Designing a minibinder against rice leucoanthocyanidin dioxygenase 1

A site built from beta strands poses a double chemical problem. Any exposed backbone needs hydrogen bond partners in the right geometry, while the leucines, valines and aromatic rings projecting from it need a nonpolar cover of matching shape. The site here belongs to the Fe2OG dioxygenase domain of leucoanthocyanidin dioxygenase 1 from Oryza sativa subsp. indica. Nothing has been measured at the bench: every structure and outcome below is a computational prediction.

The target sequence: LLLQLKINYYPRCPRPDLAVGVEAHTDVSALSFILHNGVPGLQVHHAGSWVTARPEPGTIVVHVGDALEILTNGRYTSVLHRGLVSRDAVRLSWVVFCEP

The starting 77-residue minibinder: GISVTIEPNSITIRVGDADEDDISLAFSKDDDDKELKLTIKAGDQKLILKFPEDFKDVDDFKDSVEFVSDDVPVKVN

Co-folded model of the target and the binder:
Amino acid sequence: LLLQLKINYYPRCPRPDLAVGVEAHTDVSALSFILHNGVPGLQVHHAGSWVTARPEPGTIVVHVGDALEILTNGRYTSVLHRGLVSRDAVRLSWVVFCEP
Amino acid sequence: GISVTIEPNSITIRVGDADEDDISLAFSKDDDDKELKLTIKAGDQKLILKFPEDFKDVDDFKDSVEFVSDDVPVKVN
Repeated sequence: LLLQLKINYYPRCPRPDLAVGVEAHTDVSALSFILHNGVPGLQVHHAGSWVTARPEPGTIVVHVGDALEILTNGRYTSVLHRGLVSRDAVRLSWVVFCEP
Repeated sequence: GISVTIEPNSITIRVGDADEDDISLAFSKDDDDKELKLTIKAGDQKLILKFPEDFKDVDDFKDSVEFVSDDVPVKVN
């Protein structure tokens, strides 16, 4: 069993409309668990549009990754997502990648 | 095993291998100082990361995270 933890720091940006903290991608993991510091910026692509995953206190976002999509023959599809920056606050994410 | 790679705006931690079963990750928050702590164990290795309560004014992310390690290799890029 392999786990990978990635901690990402997104500094304040004067023009957040002109920047993307991390560009759109899918995770290669089986599952990804995403913790937050209460600053919005995680977006998921759903039904042709980008939806913000609200950083509700005490919640963890769970994403299906590429490995689980492959293992389930597409029954569960990998989540396309991106990270935005904020003008007023540093955004921090802790991502636990669970690999098959 | 546990290994750490530190970059200016990210920290990557790889935990375990294909045959390692004794792995734990635990997040905790001290009520008194509100510091977020991550404790990672894999076999005989232990890594603790401590994060500032507030990152609002952090100018150097990699220096703002405190590492407490016991024989954990750390690479800084």

The binder's second strand initially pairs with the target backbone, with binder Ile11, Ile13 and Val15 bonded to target Ile7, Leu5 and Leu3. Binder Phe27, Phe51, Phe55 and Phe61 cover nonpolar side chains. Each variant is built on the best design so far, called the template, and compared with it.

With A18W and F61V, predicted affinity for the target decreases. Binder loop residue Phe61 lies against target Ile7, Tyr9 and Leu92, whereas valine reaches only Ile7. Binder position 18 has no lasting contact in either form. The binder shifts and its strand pairing slips out of register, suggesting that the large ring helps hold it in place.

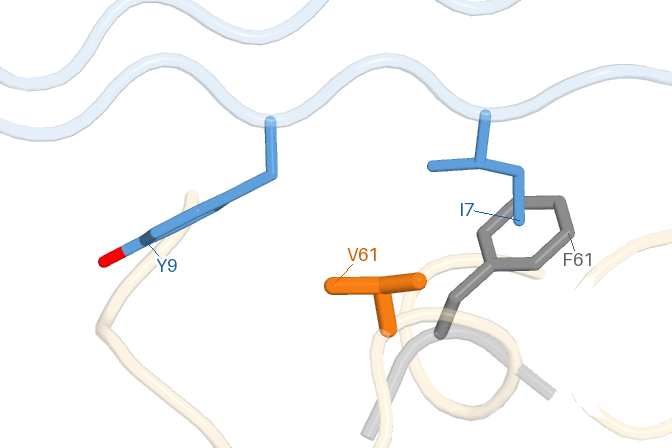
F61V beside target Ile7 and Tyr9, with the old binder laid onto the new pose, the old side chain gray, the new one orange and target residues blue. Dashes in these pictures mark polar contacts in a single prediction; the text follows the consensus of the predictions, so the two can differ.

After D17V and L25Q, the modelled interface is much less stable. Binder loop residue 17 gains a backbone hydrogen bond to target Leu1, but on the third strand Gln25 only grazes target Leu3, which leucine had covered. Packing against target Ile7, Leu35 and Leu92 also thins. A polar amide is probably a poor match for this greasy surface.

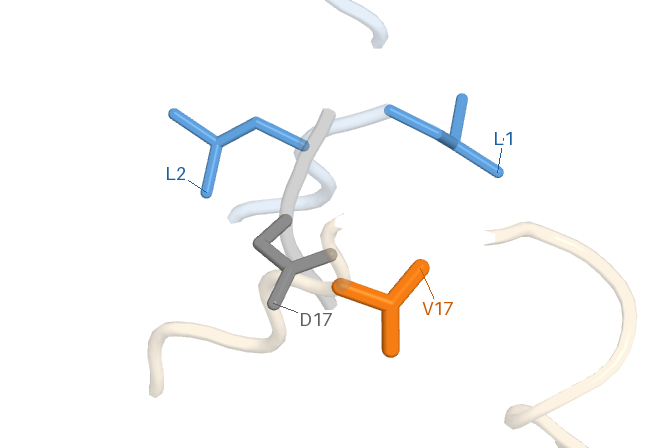
D17V beside target Leu1 and Leu2.

Set against the template, the I13W and R14L variant is far inferior in predicted binding. In the template's pairing strand, Ile13 bonds to and rests against target Leu5, and Arg14 hydrogen bonds to target Gln4. The variant cannot be placed reliably, so its contacts are unknown. Tryptophan may be too bulky here.

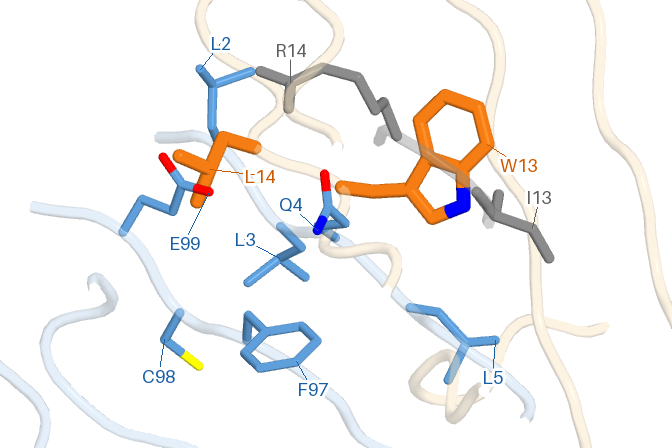
I13W and R14L laid onto the earlier pose, with target Leu2, Leu3, Gln4, Leu5, Phe97, Cys98 and Glu99.

For G16A with D19E, computed affinity is lower than the template's. Binder Ala16, on the pairing strand, skims target Leu1 and Leu2 just as glycine does, and loop position 19 still has no regular partner. Binder Phe55 even gains contact with target Tyr9, so the contacts do not explain the loss.

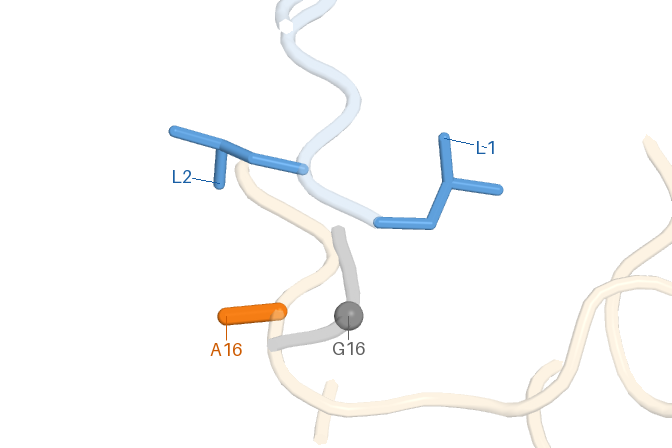
G16A beside target Leu1 and Leu2.

G16T with I23L is predicted to give a better binder. Both strand positions previously only brushed the target. Now Thr16 sits against target Leu1, and Leu23 against target Leu2 and Leu3. Threonine suits beta strands, and leucine branches farther from the backbone than isoleucine, so either could improve the fit. This variant becomes the template.

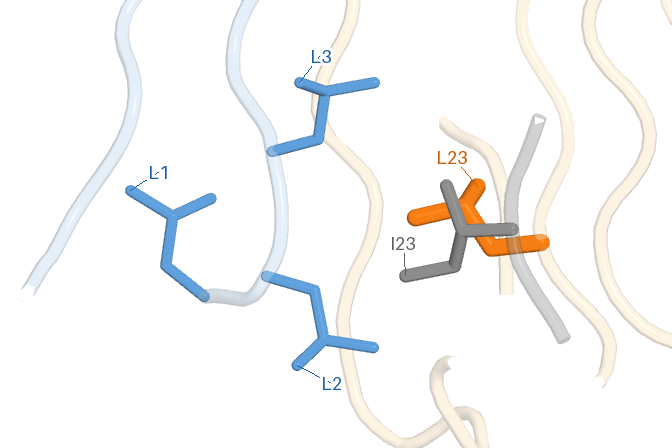
I23L beside target Leu1, Leu2 and Leu3.

The N9L and T12L variant is expected to bind much less tightly than the template. Binder loop residue 9 keeps its backbone bond and packing with target Tyr9, while strand residue 12 moves from target Gln4 to Lys6. That modest rearrangement does not account for so large a drop.

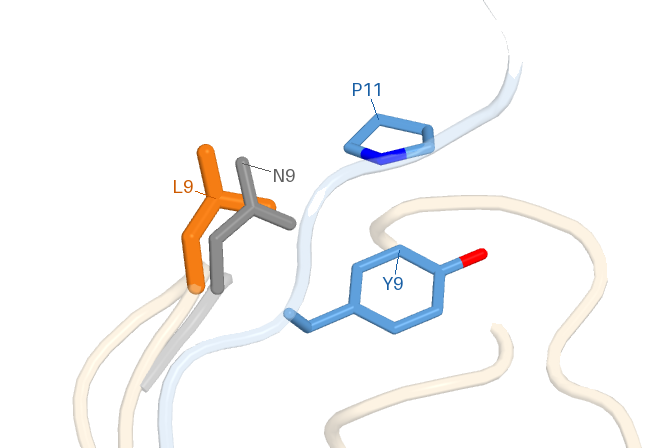
N9L beside target Tyr9 and Pro11.

With N9I and F55H, predicted affinity falls sharply. In the template, both loop residues touch target Tyr9, and Phe55 also meets target Leu92. No dependable bound arrangement emerges for the variant. The more polar histidine may cover this patch poorly, though the isoleucine could share the blame.

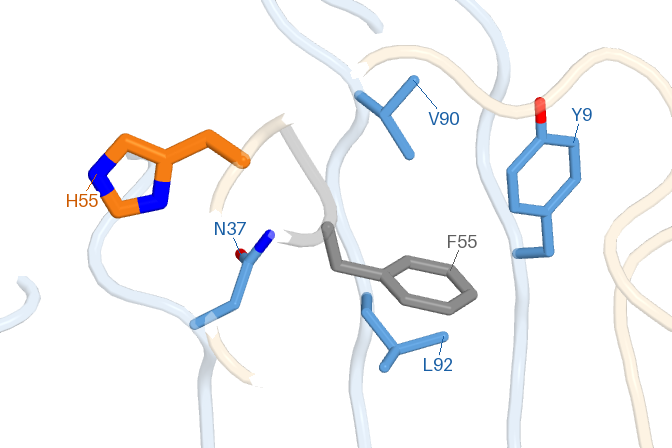
F55H laid onto the earlier pose, with target Tyr9, Asn37, Val90 and Leu92.

The interface after E20V and F61N is modelled as far less stable. Binder loop residue Glu20 had only glancing contact with target Leu2, whereas Phe61 spanned target Ile7, Tyr9 and Leu92. The variant's placement is uncertain, but the lost ring is the likelier cause, in keeping with the earlier valine at 61.

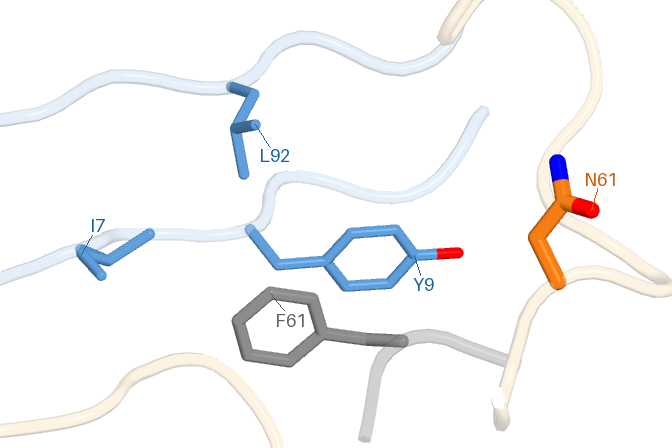
F61N laid onto the earlier pose, with target Ile7, Tyr9 and Leu92.

Compared with the template, V15K with L38Y shows greatly inferior computed binding. On the pairing strand, Lys15 keeps the backbone bond to target Leu3 but loses valine's packing there and its bond to target Leu2. On the fourth strand, residue 38 leaves target Leu5 for Trp94. Binder Asp22 picks up target Leu1 and Leu2, apparently too little to offset lost packing by binder Arg14, Thr16 and Leu23.

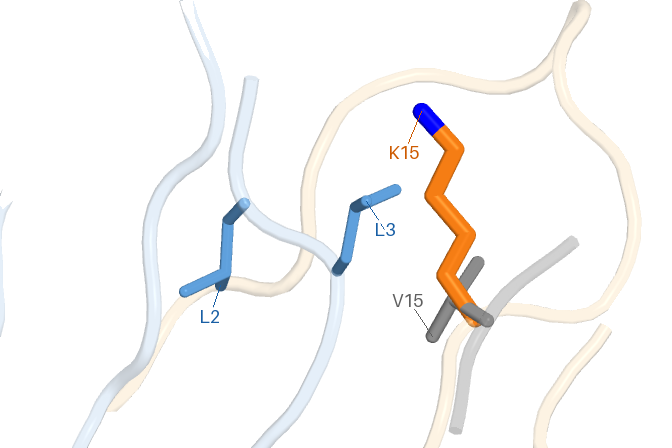
V15K beside target Leu2 and Leu3.

For F27W, F51W, F55I and D57E together, predicted affinity is lower than the template's. Each replaced phenylalanine gives up a partner: on the strands, Trp27 loses target Trp94 and Trp51 loses target Ile7, while loop residue Ile55 loses target Tyr9. Binder Glu57 gains a salt bridge with target Arg12, which seems not to repay the lost nonpolar contact.

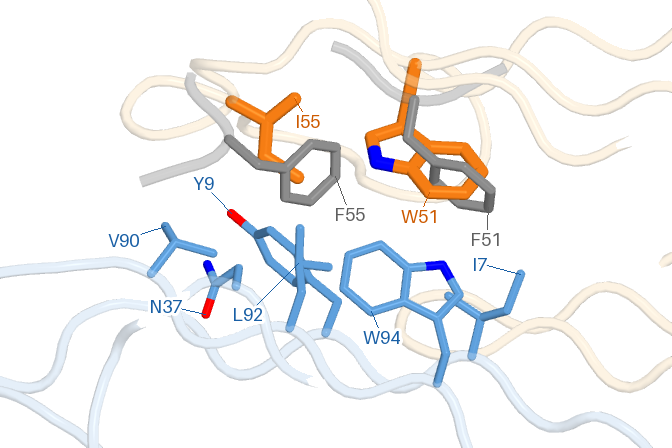
F55I and F51W with target Ile7, Tyr9, Asn37, Val90, Leu92 and Trp94.

L23I, K29A, A42S and V58A are predicted to make a worse binder. Ile23 keeps target Leu2 but lets go of Leu3, and loop residue 58 trades a hydrogen bond to target Tyr9 for packing. Binder strand positions 29 and 42 have no persistent contact before or after, so suspicion falls on the other two.

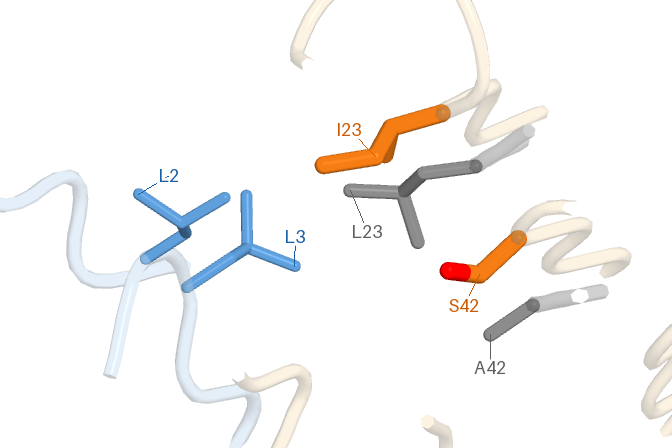
L23I and A42S with target Leu2 and Leu3.

The I13M and A18F variant is expected to bind far less tightly. Met13 preserves the bond and packing with target Leu5, and loop residue Phe18 reaches target Leu1 and Leu3, where alanine only grazed Leu2. However, binder Arg14 and Thr16 come off target Leu1, and Val15 loses its bond to target Leu2. The new ring may displace its neighbors, or flexible methionine may support the strand less well.

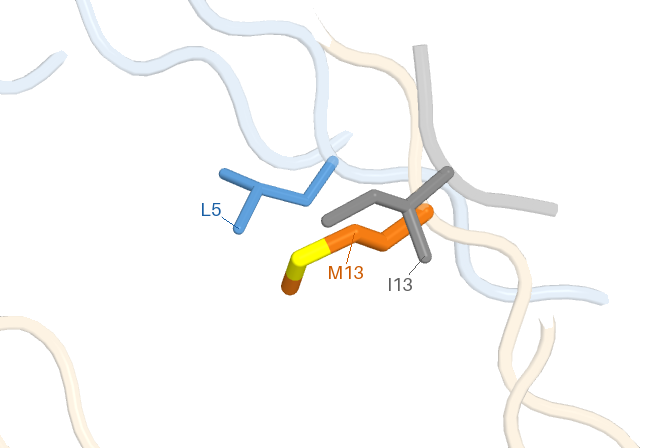
I13M beside target Leu5.

With N9L, T12L, R14V and V58S, predicted affinity increases. Binder Leu9 keeps its hold on target Tyr9 and adds Pro11, while Leu12 stays on target Gln4. Val14 gives up arginine's packing and its hydrogen bond to target Gln4, and Ser58 loses the bond to target Tyr9. The same two leucines fared badly alone, so R14V, V58S or both make the difference, perhaps because valine steadies the pairing strand. All four enter the template.

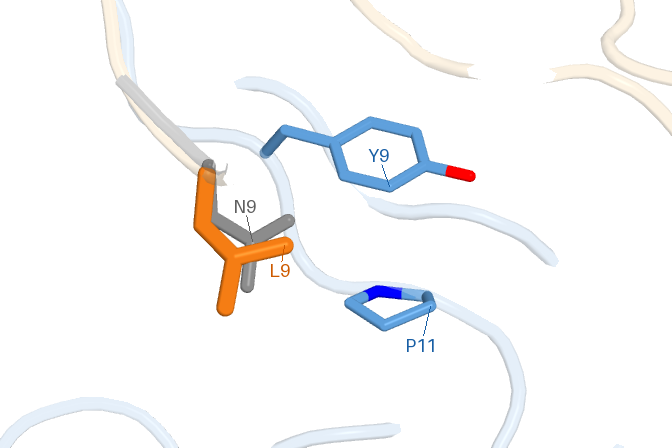
N9L with target Tyr9 and Pro11.

After K29A and L36K, the modelled interface is more stable. Binder position 29 remains without a regular partner, and Lys36 on the fourth strand lies against target Trp94, as leucine did. Lysine can rest its hydrocarbon stem on an indole ring while its charge stays solvated, but the contacts leave the gain unexplained. Both substitutions are carried forward.

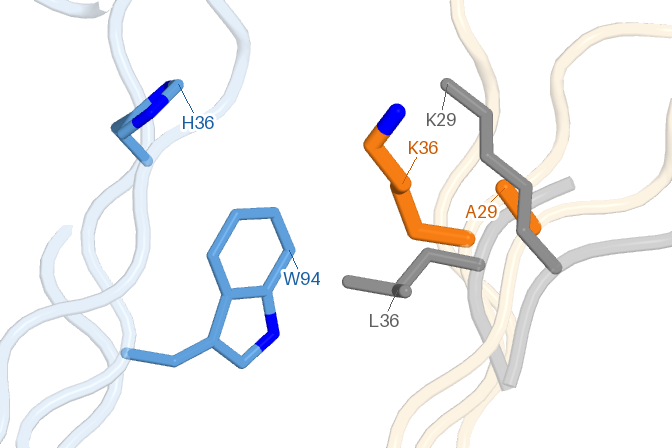
L36K and K29A with target His36 and Trp94.

Against this template, L12T with L23I is inferior in predicted binding. Binder Thr12 still meets target Gln4, but Ile23 loses target Leu2 and scarcely reaches Leu3. Binder Glu20 also leaves target Leu2, although Leu25 and Ile40 gain target Leu5. Side chain shape at 23 again appears to matter.

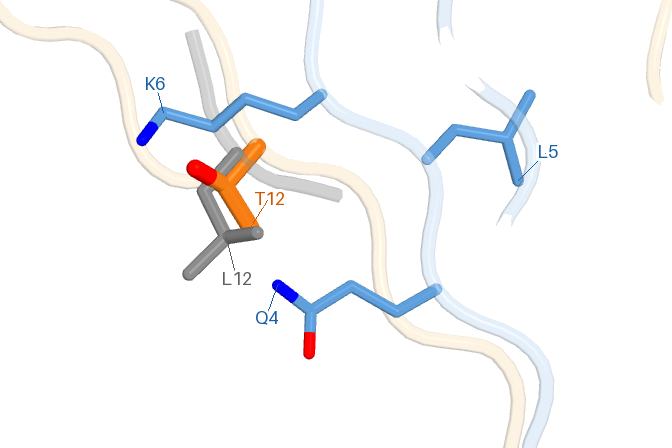
L12T beside target Gln4, Leu5 and Lys6.

For L23I, D54N, F55G and S58Y, computed affinity is lower than the template's. In the binder loop, Asn54 gains hydrogen bonds to target Asn37 and Tyr58 settles against target Tyr9. Gly55, however, forfeits the ring's contacts with target Tyr9, Val90 and Leu92, along with a backbone bond to target Arg12. Ile23 again withdraws from the target leucines, and the losses seem to outweigh the gains.

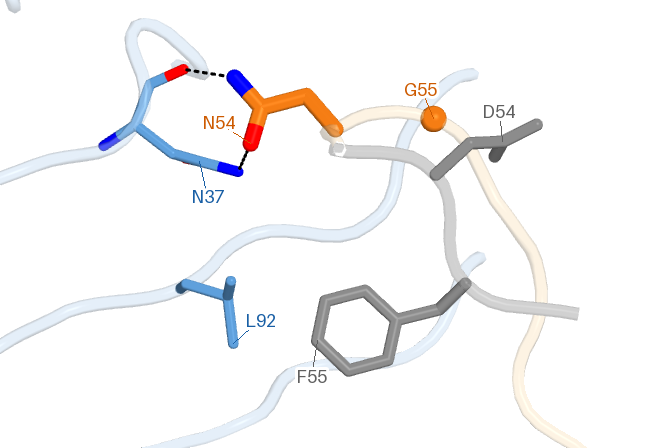
F55G and D54N with target Asn37 and Leu92, the old binder laid onto the new pose.

D54N with V76D is predicted to be a roughly neutral change. Neither binder loop position 54 nor position 76 on the seventh strand engages the target consistently, before or after. The Asn54 bonds of the previous variant presumably depended on its other substitutions. The template stays as it is.

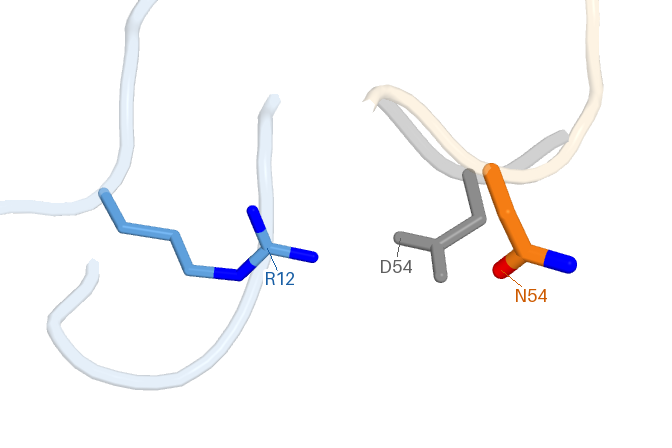
D54N with target Arg12.

The I13L and F61H variant is expected to bind much less tightly. The template's Ile13 pairs with and covers target Leu5, and its Phe61 rests on target Tyr9 and Leu92. The variant has no trustworthy placement. Every variant altering either position has lost ground, though none isolates a single substitution.

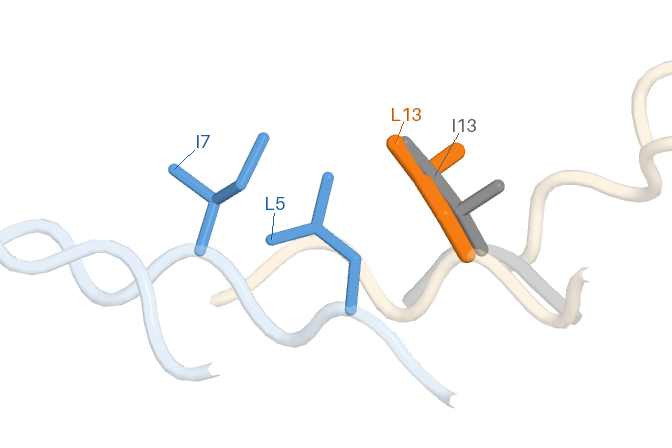
I13L beside target Leu5 and Ile7.

The best design overall carries N9L, T12L, R14V, G16T, I23L, K29A, L36K and V58S. It is predicted to bind far better than the start, and its interface is modelled with confidence.

Its sequence: GISVTIEPLSILIVVTDADEDDLSLAFSADDDDKEKKLTIKAGDQKLILKFPEDFKDSDDFKDSVEFVSDDVPVKVN

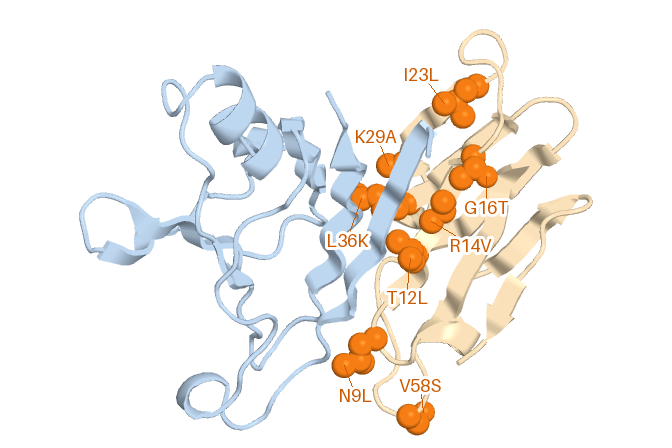
The final complex, with the target pale blue, the binder pale orange and side chains that differ from the start as orange spheres.

The predictions favor a binder whose backbone pairs with the target from Leu2 to Tyr9, through nonpolar binder residues Leu9, Ile11, Ile13 and Val15. At one end, binder Thr16 and Leu23 cover the target's first three leucines. At the other, binder Phe55 and Phe61 cover target Tyr9 and Leu92, beside a salt bridge from Asp57 to target Arg12. Binder Phe27, Phe51 and the long side chain of Lys36 meet target Trp94, while Leu38 covers target Leu5. Binder leucines at 9 and 12 are favored only in the company of Val14 and Ser58.

Because the substitutions came in groups, the warnings are inferences. The predictions disfavor replacing the binder's interface phenylalanines or Ile13, returning to isoleucine at 23, and putting polar groups at 15, 25 or 38. They favor preserving close nonpolar packing over trading it for an extra hydrogen bond or salt bridge.